A two-helix minibinder against a DUF4296 domain-containing protein

The surface covered by the binder was a mostly helical face of a DUF4296 domain-containing protein from Flavobacteriaceae. Aromatic and aliphatic side chains lay among polar and charged ones, with loops at the edges. The binder, 67 residues long, laid two helices across this face.

The target sequence was: MKYLMLLLILGLGMGCAKDIRPKKPDNLIAKEQMVNVLYDIAILNAAKGALKNVLEEEGIYPQKYLFEKHKIDSLQFAQSNDYYSYDVSTYEEIIDQVNAKIEAQRKIYEDKVDKEAKRQQRKKDSIRKLSDRVNQALIKPDVKAKTDTTQ

The starting binder was: DDDDDDAFDDYLYRLVDFLIEFLAAIRRAKRSGNPEEVERLKRRFRRAMRQLNAQFEALLERRERRR

In silico complex, binder last:
Amino acid sequence: MKYLMLLLILGLGMGCAKDIRPKKPDNLIAKEQMVNVLYDIAILNAAKGALKNVLEEEGIYPQKYLFEKHKIDSLQFAQSNDYYSYDVSTYEEIIDQVNAKIEAQRKIYEDKVDKEAKRQQRKKDSIRKLSDRVNQALIKPDVKAKTDTTQ
Amino acid sequence: DDDDDDAFDDYLYRLVDFLIEFLAAIRRAKRSGNPEEVERLKRRFRRAMRQLNAQFEALLERRERRR
Repeated sequence: MKYLMLLLILGLGMGCAKDIRPKKPDNLIAKEQMVNVLYDIAILNAAKGALKNVLEEEGIYPQKYLFEKHKIDSLQFAQSNDYYSYDVSTYEEIIDQVNAKIEAQRKIYEDKVDKEAKRQQRKKDSIRKLSDRVNQALIKPDVKAKTDTTQ
Repeated sequence: DDDDDDAFDDYLYRLVDFLIEFLAAIRRAKRSGNPEEVERLKRRFRRAMRQLNAQFEALLERRERRR
């Protein structure tokens, strides 16, 4: 009976061995695909407040859509995530690529907004110049009769 | 149904936020030249990821029971 209690204690200690490296799944999501999956999730997370009503009207659920797009299933994702998260350096590489994609997309968007703002400013300037010419014609209908009044 | 789908979507959003923030913390500890802090953060990362994975598996089990 003494050794049976010792075996029970050892069994409880084995619960703490959950730091054992997970087995590589047969259908492991490749690192490049994992980057693309996590990137898509990050973009949807950032946009979810603006998109929620549109997605609901169309019957689109982000998780279901993303897994169909990437041809993965939920169990495959869970097992792949567990495998990669044990090796923190590998997951750092994956997330570094996700962050790089997010930053590249942010710069593209910022450039588009800046170009549109410059286009709108050029339109305002053109309208003001036209308005100034019309006002001059209305106020000074005969410039030849009015010589250089300095003011 | 809709509640389950919202829970899966919420899980994925929390996962990505966690990954970005926690791995940034590990990078900062590496830049500070504090290898003991880096190893502590790596262990905390693995534990937190196991908890997040368990939450996802629980959502999957709930969905399977409803089918």

All structures and binding outcomes here were computed predictions, and none was measured. At each step, a script made one or more replacements in the best design so far, the template, and the result was compared with that template.

Step 1 combined p.Asp5Glu, p.Arg27Tyr and p.Asn53Lys, and was far inferior by the score. In the starting binder, Asp5 lay against target Tyr61, Arg27 formed a salt bridge with target Asp96, and Asn53 hydrogen-bonded to target Asn81 and Asp82. The variant could not be placed reliably on the target. Losing those polar links may have mattered, but no single replacement could be blamed, and the template stayed.

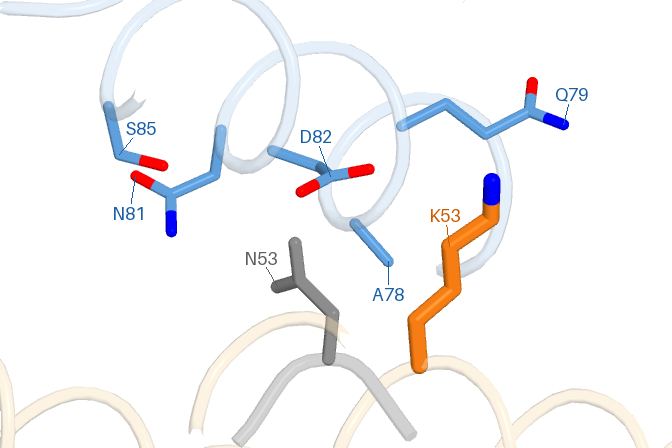
The site of p.Asn53Lys near target Asn81 and Asp82, with the old side chain gray, the new one orange and target residues blue, as in all the close-ups. Here and below, any dashes link polar atoms that lie close in one sampled model; a bond that most other predictions lack is treated as absent in the text.

Step 2, with p.Phe8Ile, p.Lys30Pro and p.Met49Phe, was predicted to bind much more weakly. Binder Phe8 had touched target Gln63, Lys30 had paired with target Glu92, and Met49 had rested on target Ser85. No dependable arrangement emerged for the variant. Proline removes the charge and lacks the backbone hydrogen a helix needs, making it a plausible, though unproven, cause.

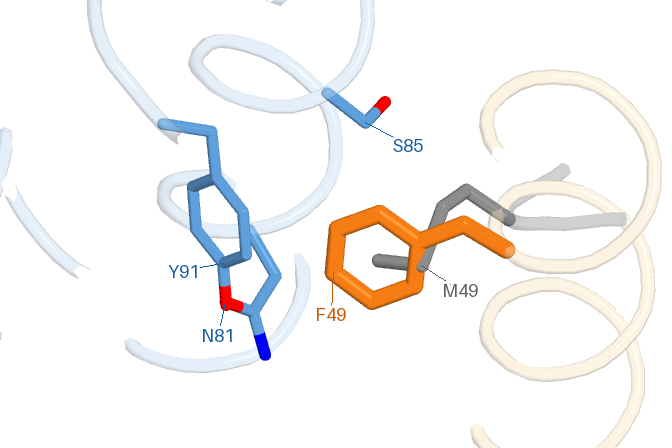
The site of p.Met49Phe, with target Asn81, Ser85 and Tyr91.

In step 3, p.Asp2Ala alone was predicted to improve binding. Binder Asp2, at the start of the first helix, had hydrogen-bonded to Tyr61 in a target loop, whereas alanine only grazed that ring. The contacts did not explain the gain, although alanine may have steadied the helix or eased repulsion within a run of aspartates. This design became the template.

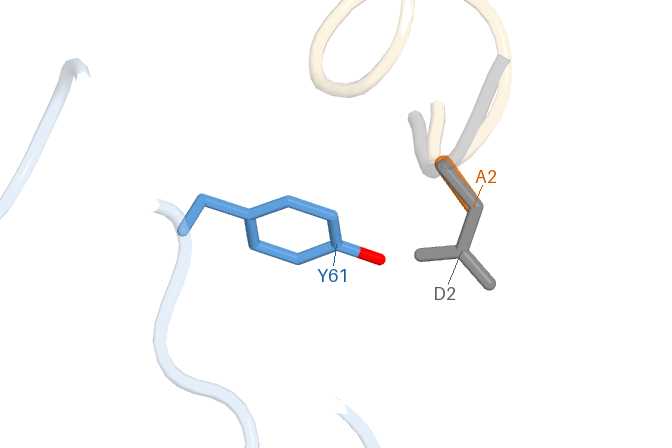
The site of p.Asp2Ala beside target Tyr61.

Step 4 brought p.Asp9Lys, p.Tyr11Asn and p.Tyr13Asp, and the modelled interaction got much weaker. Binder Asp9 had hydrogen-bonded to the backbone of target Gln63, Tyr11 had just reached target Asn81, and Tyr13 had covered target Leu44, Asn45, Lys48 and Pro62. The variant's position was too uncertain to read. Trading two large rings for small polar groups probably cost both contact surface and helix stability.

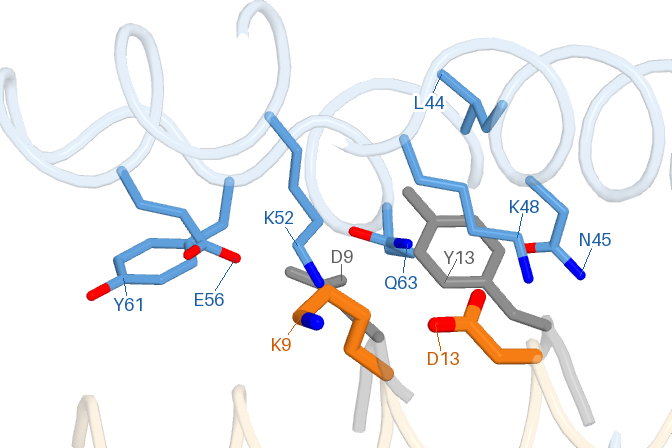
The sites of p.Tyr13Asp and p.Asp9Lys, with target Leu44, Asn45, Lys48 and Gln63.

Step 5 joined p.Leu19Ala, p.Lys30Arg and p.Arg63Glu, which together were predicted to impair binding. Binder Leu19 had reached a hydrophobic patch of target Leu38, Tyr91 and Ile95, and alanine retained only Ile95. Binder Arg30 preserved the salt bridge to target Glu92, while Glu63 lost the arginine's hydrogen bond to target Ser74. An underfilled patch and the missing bond were both reasonable explanations. The template was unchanged.

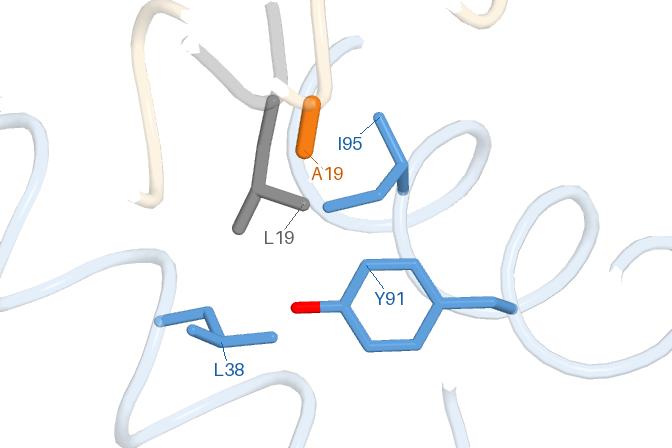
The site of p.Leu19Ala, with target Leu38, Tyr91 and Ile95.

Step 6 made p.Val16Leu, p.Lys42Arg and p.Glu57Ile, and the design was predicted to bind more tightly. Binder Leu16 lay against target Ile41 and Asn45, where valine had met Ile41 and Ala42. On the second helix, Arg42 kept the contact with target Val88 and added a salt bridge to target Glu92. Binder Glu57 had lacked a stable partner, but isoleucine settled against target Leu75, Ala78 and Gln79, a largely nonpolar spot that should suit it better than a charge.

The binder also shifted, bringing its Phe8 onto target Phe67, Ser74 and Phe77, while its Asp5 left target Tyr61 and Lys64. The credit could not be divided, and all three replacements were carried forward.

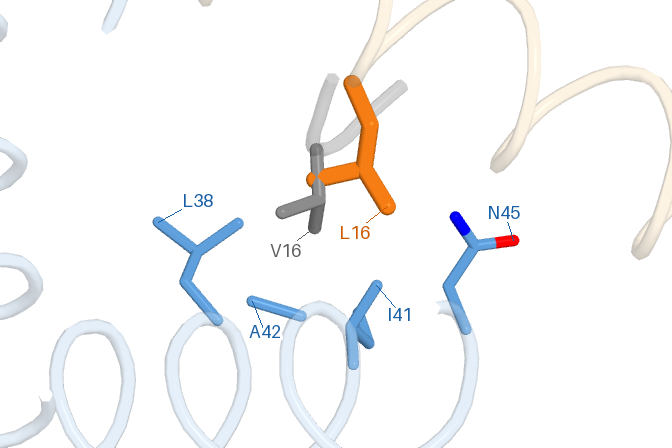
The site of p.Val16Leu, with target Leu38, Ile41, Ala42 and Asn45.

Step 7, comprising p.Phe8Val, p.Arg27Ile and p.Arg42Gly, was far inferior by the score. Binder Phe8 had spanned target Gln63, Leu66, Phe67, Ser74 and Phe77, but valine reached only Gln63. Binder Gly42 gave up the salt bridge to target Glu92 and most of the contact with Val88. Either residue at binder position 27 merely brushed target Asn99, so the losses at positions 8 and 42 seemed the likelier causes.

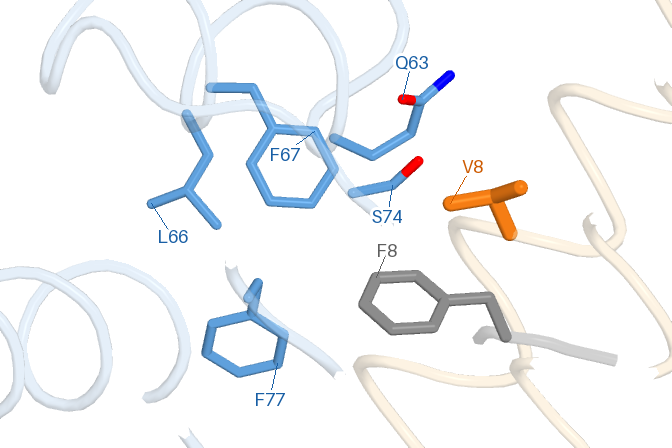
The site of p.Phe8Val, with target Gln63, Leu66, Phe67, Ser74 and Phe77.

With p.Asp6Arg alone, in step 8, the modelled interaction got weaker. Binder Asp6 had no lasting partner, and arginine gained a contact with target Tyr61. Nearby, binder Leu12 took over from Phe8 on target Phe77. These contacts gave no clear reason for the decline, though a positive charge is generally less favorable than a negative one near the start of a helix.

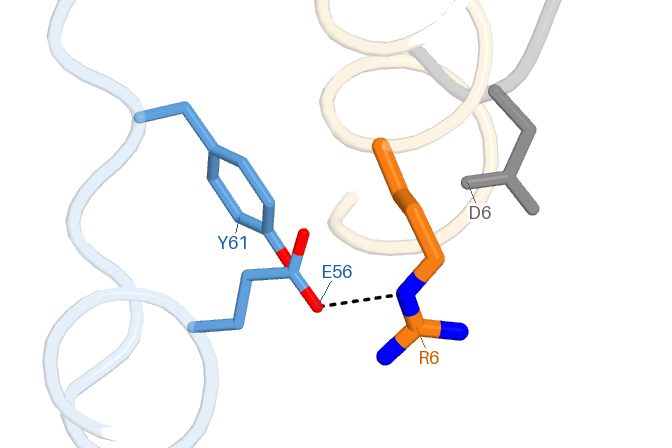
The site of p.Asp6Arg, with target Glu56 and Tyr61.

Step 9 introduced p.Phe8Gln, p.Arg42Ala and p.Asn53Lys, and was predicted to impair binding severely. Binder Gln8 touched target Gln63 and hydrogen-bonded to Ser74, but abandoned the target's Leu66, Phe67 and Phe77. Binder Ala42 could not bridge to target Glu92. Binder Lys53 did gain a salt bridge to target Asp82, yet the new polar links apparently could not repay what was lost.

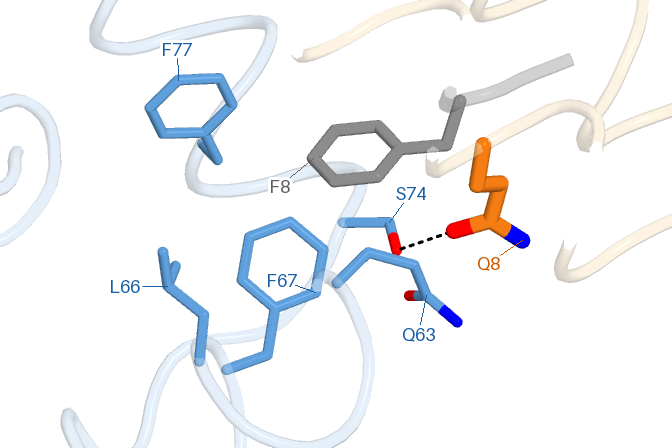
The site of p.Phe8Gln, with target Gln63, Phe67, Ser74 and Phe77.

In step 10, p.Asp9Arg, p.Leu15Ser and p.Phe45Gln gave a much weaker modelled interaction. Binder Asp9 had paired with target Lys48, and arginine, sharing the lysine's charge, found no partner. Binder Ser15 exchanged leucine's contact with target Phe77 for a hydrogen bond to target Asn81. Binder Gln45 only skimmed target Val88 and Tyr91, which phenylalanine had covered. Thinning the hydrophobic contacts of both helices probably contributed.

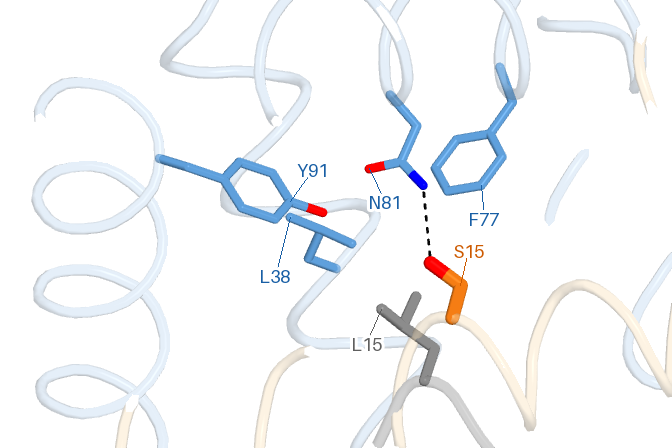
The site of p.Leu15Ser, with target Leu38, Phe77, Asn81 and Tyr91.

Step 11 tried p.Leu12Ile, p.Arg50Pro and p.Ile57Asp, and the result was predicted to bind far more weakly. Binder Leu12 had touched target Ile41, and Ile57 had occupied the patch around target Leu75. Binder Arg50 had hydrogen-bonded to the backbone of target Ala17, Lys18 and Ile20, leaned on Pro22 and Tyr86, and formed a salt bridge with Asp82. No trustworthy complex was obtained. Proline could supply none of those bonds and probably disturbed the helix, while aspartate put a charge at a nonpolar site.

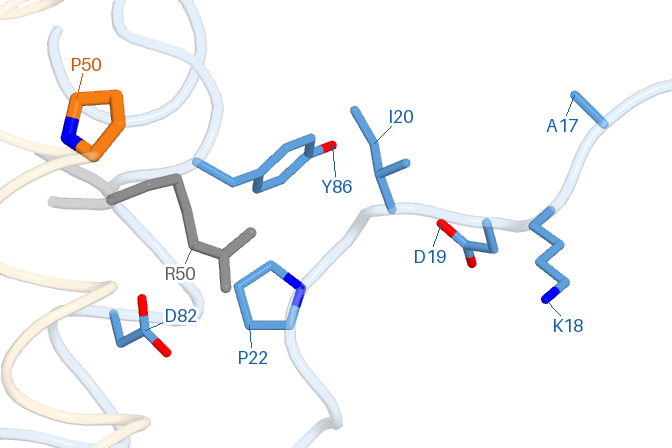
The site of p.Arg50Pro, with target Ala17, Lys18, Ile20, Pro22, Asp82 and Tyr86.

Step 12 used p.Leu16Ile, p.Arg50Met and p.Asn53Gln, and was far inferior by the score. Binder Ile16 added contacts with target Leu38 and Ala42, and Gln53 added a hydrogen bond to the backbone of target Ala78. Binder Met50, however, held nothing steadily, and the binder moved, taking Ile57 off its patch. Methionine is long but has neither arginine's charge nor its hydrogen-bond donors, which may have outweighed the gains.

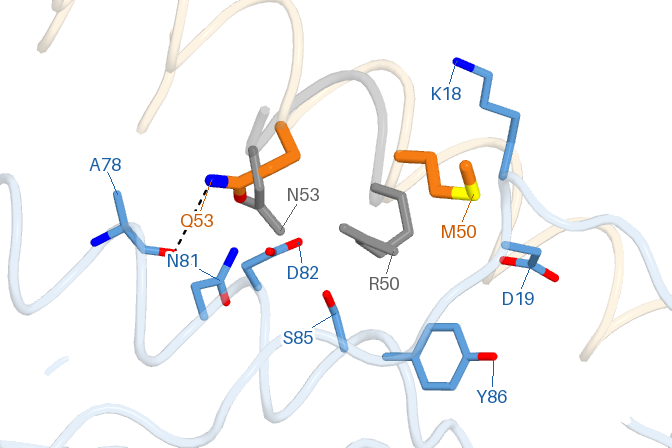
The sites of p.Arg50Met and p.Asn53Gln, with target Lys18, Ala78, Asp82 and Tyr86.

Step 13 tested p.Phe8Val on its own, and it was predicted to impair binding. Binder Val8 again kept only target Gln63, even as binder Asp5 regained target Tyr61 and Lys64. In this template, valine seemed unable to replace the ring's contact with target Leu66, Phe67 and Phe77. The decline was smaller than in step 7, suggesting that the other replacements there had added to it.

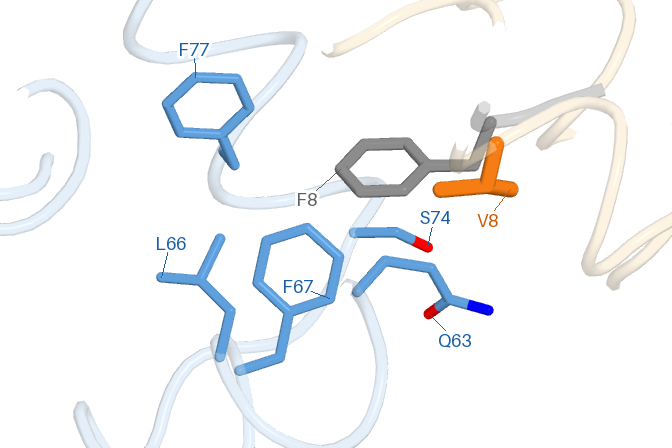
The lone replacement p.Phe8Val, with target Gln63, Leu66, Phe67, Ser74 and Phe77.

In step 14, p.Asp5Gln left predicted binding essentially unchanged. Binder Asp5 had touched and hydrogen-bonded to target Gln63, and glutamine kept the contact without the bond. Neither that bond nor the negative charge appeared essential, and the replacement was not adopted at this step.

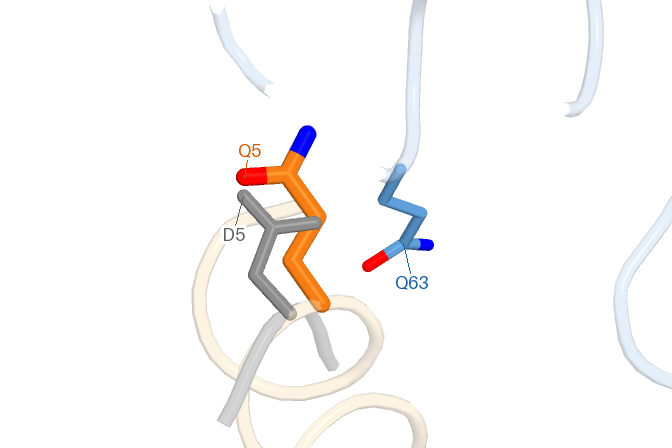
The site of p.Asp5Gln beside target Gln63.

Step 15 made the single replacement p.Arg50Glu, and the modelled interaction got weaker. Binder Glu50 lost the arginine's hydrogen bonds to the target's loop and only approached target Asp82. Glutamate cannot donate to backbone carbonyls and should repel an aspartate. With nothing else changed, this was direct support for arginine at this position.

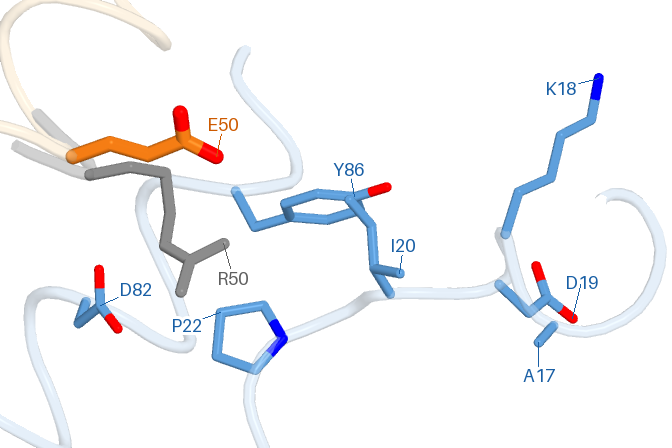
The site of p.Arg50Glu, with target Ala17, Lys18, Ile20 and Asp82.

Step 16 grouped p.Leu15Phe, p.Met49Tyr and p.Arg50Tyr, and was predicted to bind much more weakly. Binder Leu15 had met target Phe77, Met49 had met target Ser85 and Tyr91, and Arg50 had tied the target's loop to Asp82. The variant had no well-defined placement. The added rings may have crowded the interface, although losing the arginine was again a likely factor.

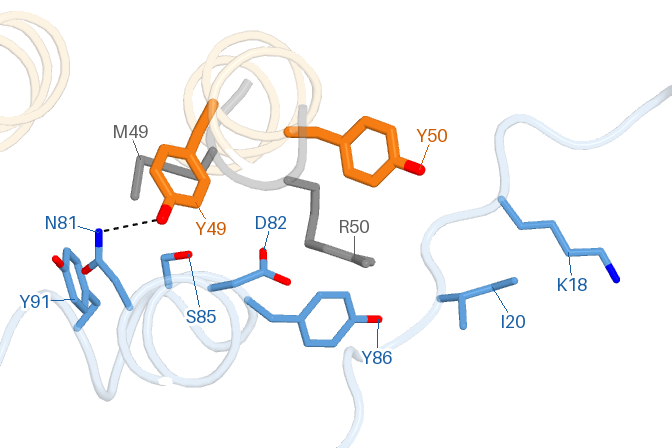
The sites of p.Arg50Tyr and p.Met49Tyr, with target Ile20, Asp82, Ser85 and Tyr91.

Step 17 combined p.Asp5Gln, p.Phe8Val and p.Asp9Gln, and was superior by the score. Binder Gln5 now lay against target Tyr61 and Lys64 and hydrogen-bonded to Gln63. Binder Val8 reached target Phe67 and Ser74, while Gln9 surrendered the salt bridge to target Lys48 and made only glancing contacts. Binder Asp6 gained a hydrogen bond to target Tyr61, and Leu12 added target Gln63 and Phe77.

Alone, Gln5 had been neutral and Val8 unfavorable in the predictions, and Gln9 was never tried separately. One reading was that together they let the start of the first helix settle against the target in a way that accommodated valine. All three entered the template.

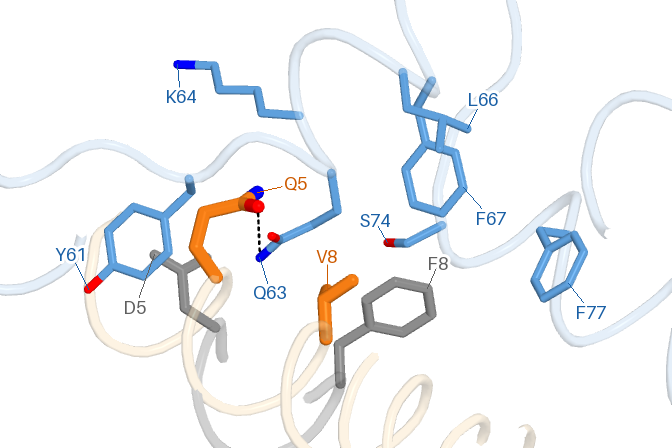
The sites of p.Phe8Val and p.Asp5Gln, with target Tyr61, Gln63, Lys64, Phe67 and Ser74.

Step 18, with p.Arg42Asn, p.Phe45Asn and p.Leu60Asp, was inferior by the score. Binder Asn42 still touched target Val88 but lost the salt bridge to Glu92. Binder Asn45 fell away from target Val88 and Tyr91, and Asp60 hardly reached target Ser74 and Leu75, where leucine had rested. Shorter polar side chains seemed to loosen the second helix at several points, and none was kept.

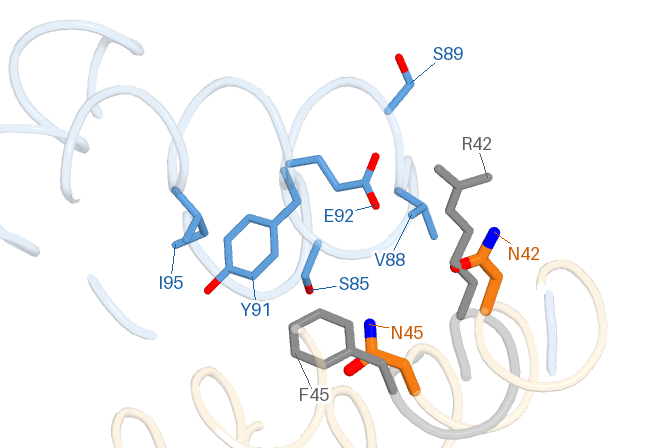
The sites of p.Arg42Asn and p.Phe45Asn, with target Val88, Tyr91 and Glu92.

Step 19 made p.Ile26Leu, with no appreciable change in predicted binding. Binder Leu26 made fuller contact with target Glu92 than isoleucine had, but binder Phe22 lost its contact with the same residue. The exchange may simply have balanced out, and the template stood.

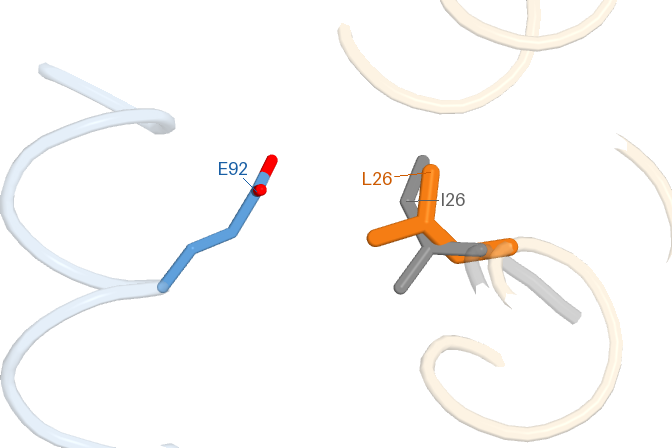
The site of p.Ile26Leu beside target Glu92.

The best design overall was the one from step 17, carrying p.Asp2Ala, p.Asp5Gln, p.Phe8Val, p.Asp9Gln, p.Val16Leu, p.Lys42Arg and p.Glu57Ile. It was far superior to the starting binder by the score, and its interface was predicted with confidence.

Its sequence was: DADDQDAVQDYLYRLLDFLIEFLAAIRRAKRSGNPEEVERLRRRFRRAMRQLNAQFIALLERRERRR

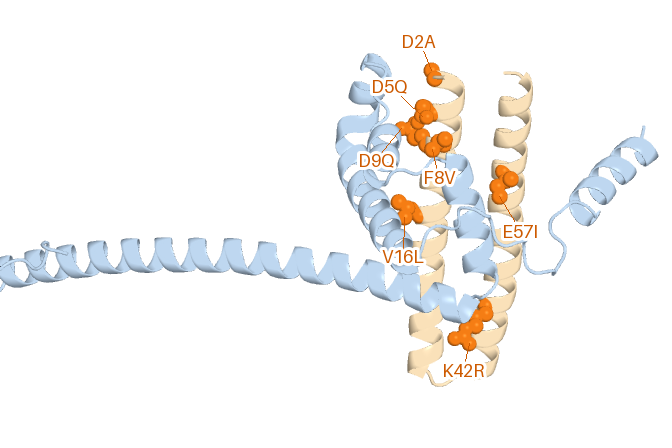
The whole final complex, with the target pale blue, the binder pale orange and the side chains that differ from the start as orange spheres.

The predictions favored a hydrophobic center. On the binder's first helix, leucines 12, 15, 16 and 19 covered target Ile41, Ala42, Phe77 and Tyr91. On the second, Phe45 and Met49 met the area around target Val88 and Tyr91, and Ile57 and Leu60 met the area around target Leu75. Much of this evidence came from grouped replacements, so it supported the pattern more firmly than any one residue.

Around that center, they favored long, positive side chains facing the target's acids: binder Arg50 between target Asp82 and the loop backbone and, less directly, binder Arg42 beside target Glu92. Near target Tyr61 and Gln63, they favored binder Ala2 and glutamines at positions 5 and 9. Binder position 8 did best with a nonpolar residue facing target Phe67, with valine preferred to phenylalanine only alongside both glutamines. They disfavored arginine at binder position 6, and designs that removed Arg50, put proline in a helix, or traded central hydrophobic side chains for small or polar ones, even when a new hydrogen bond appeared.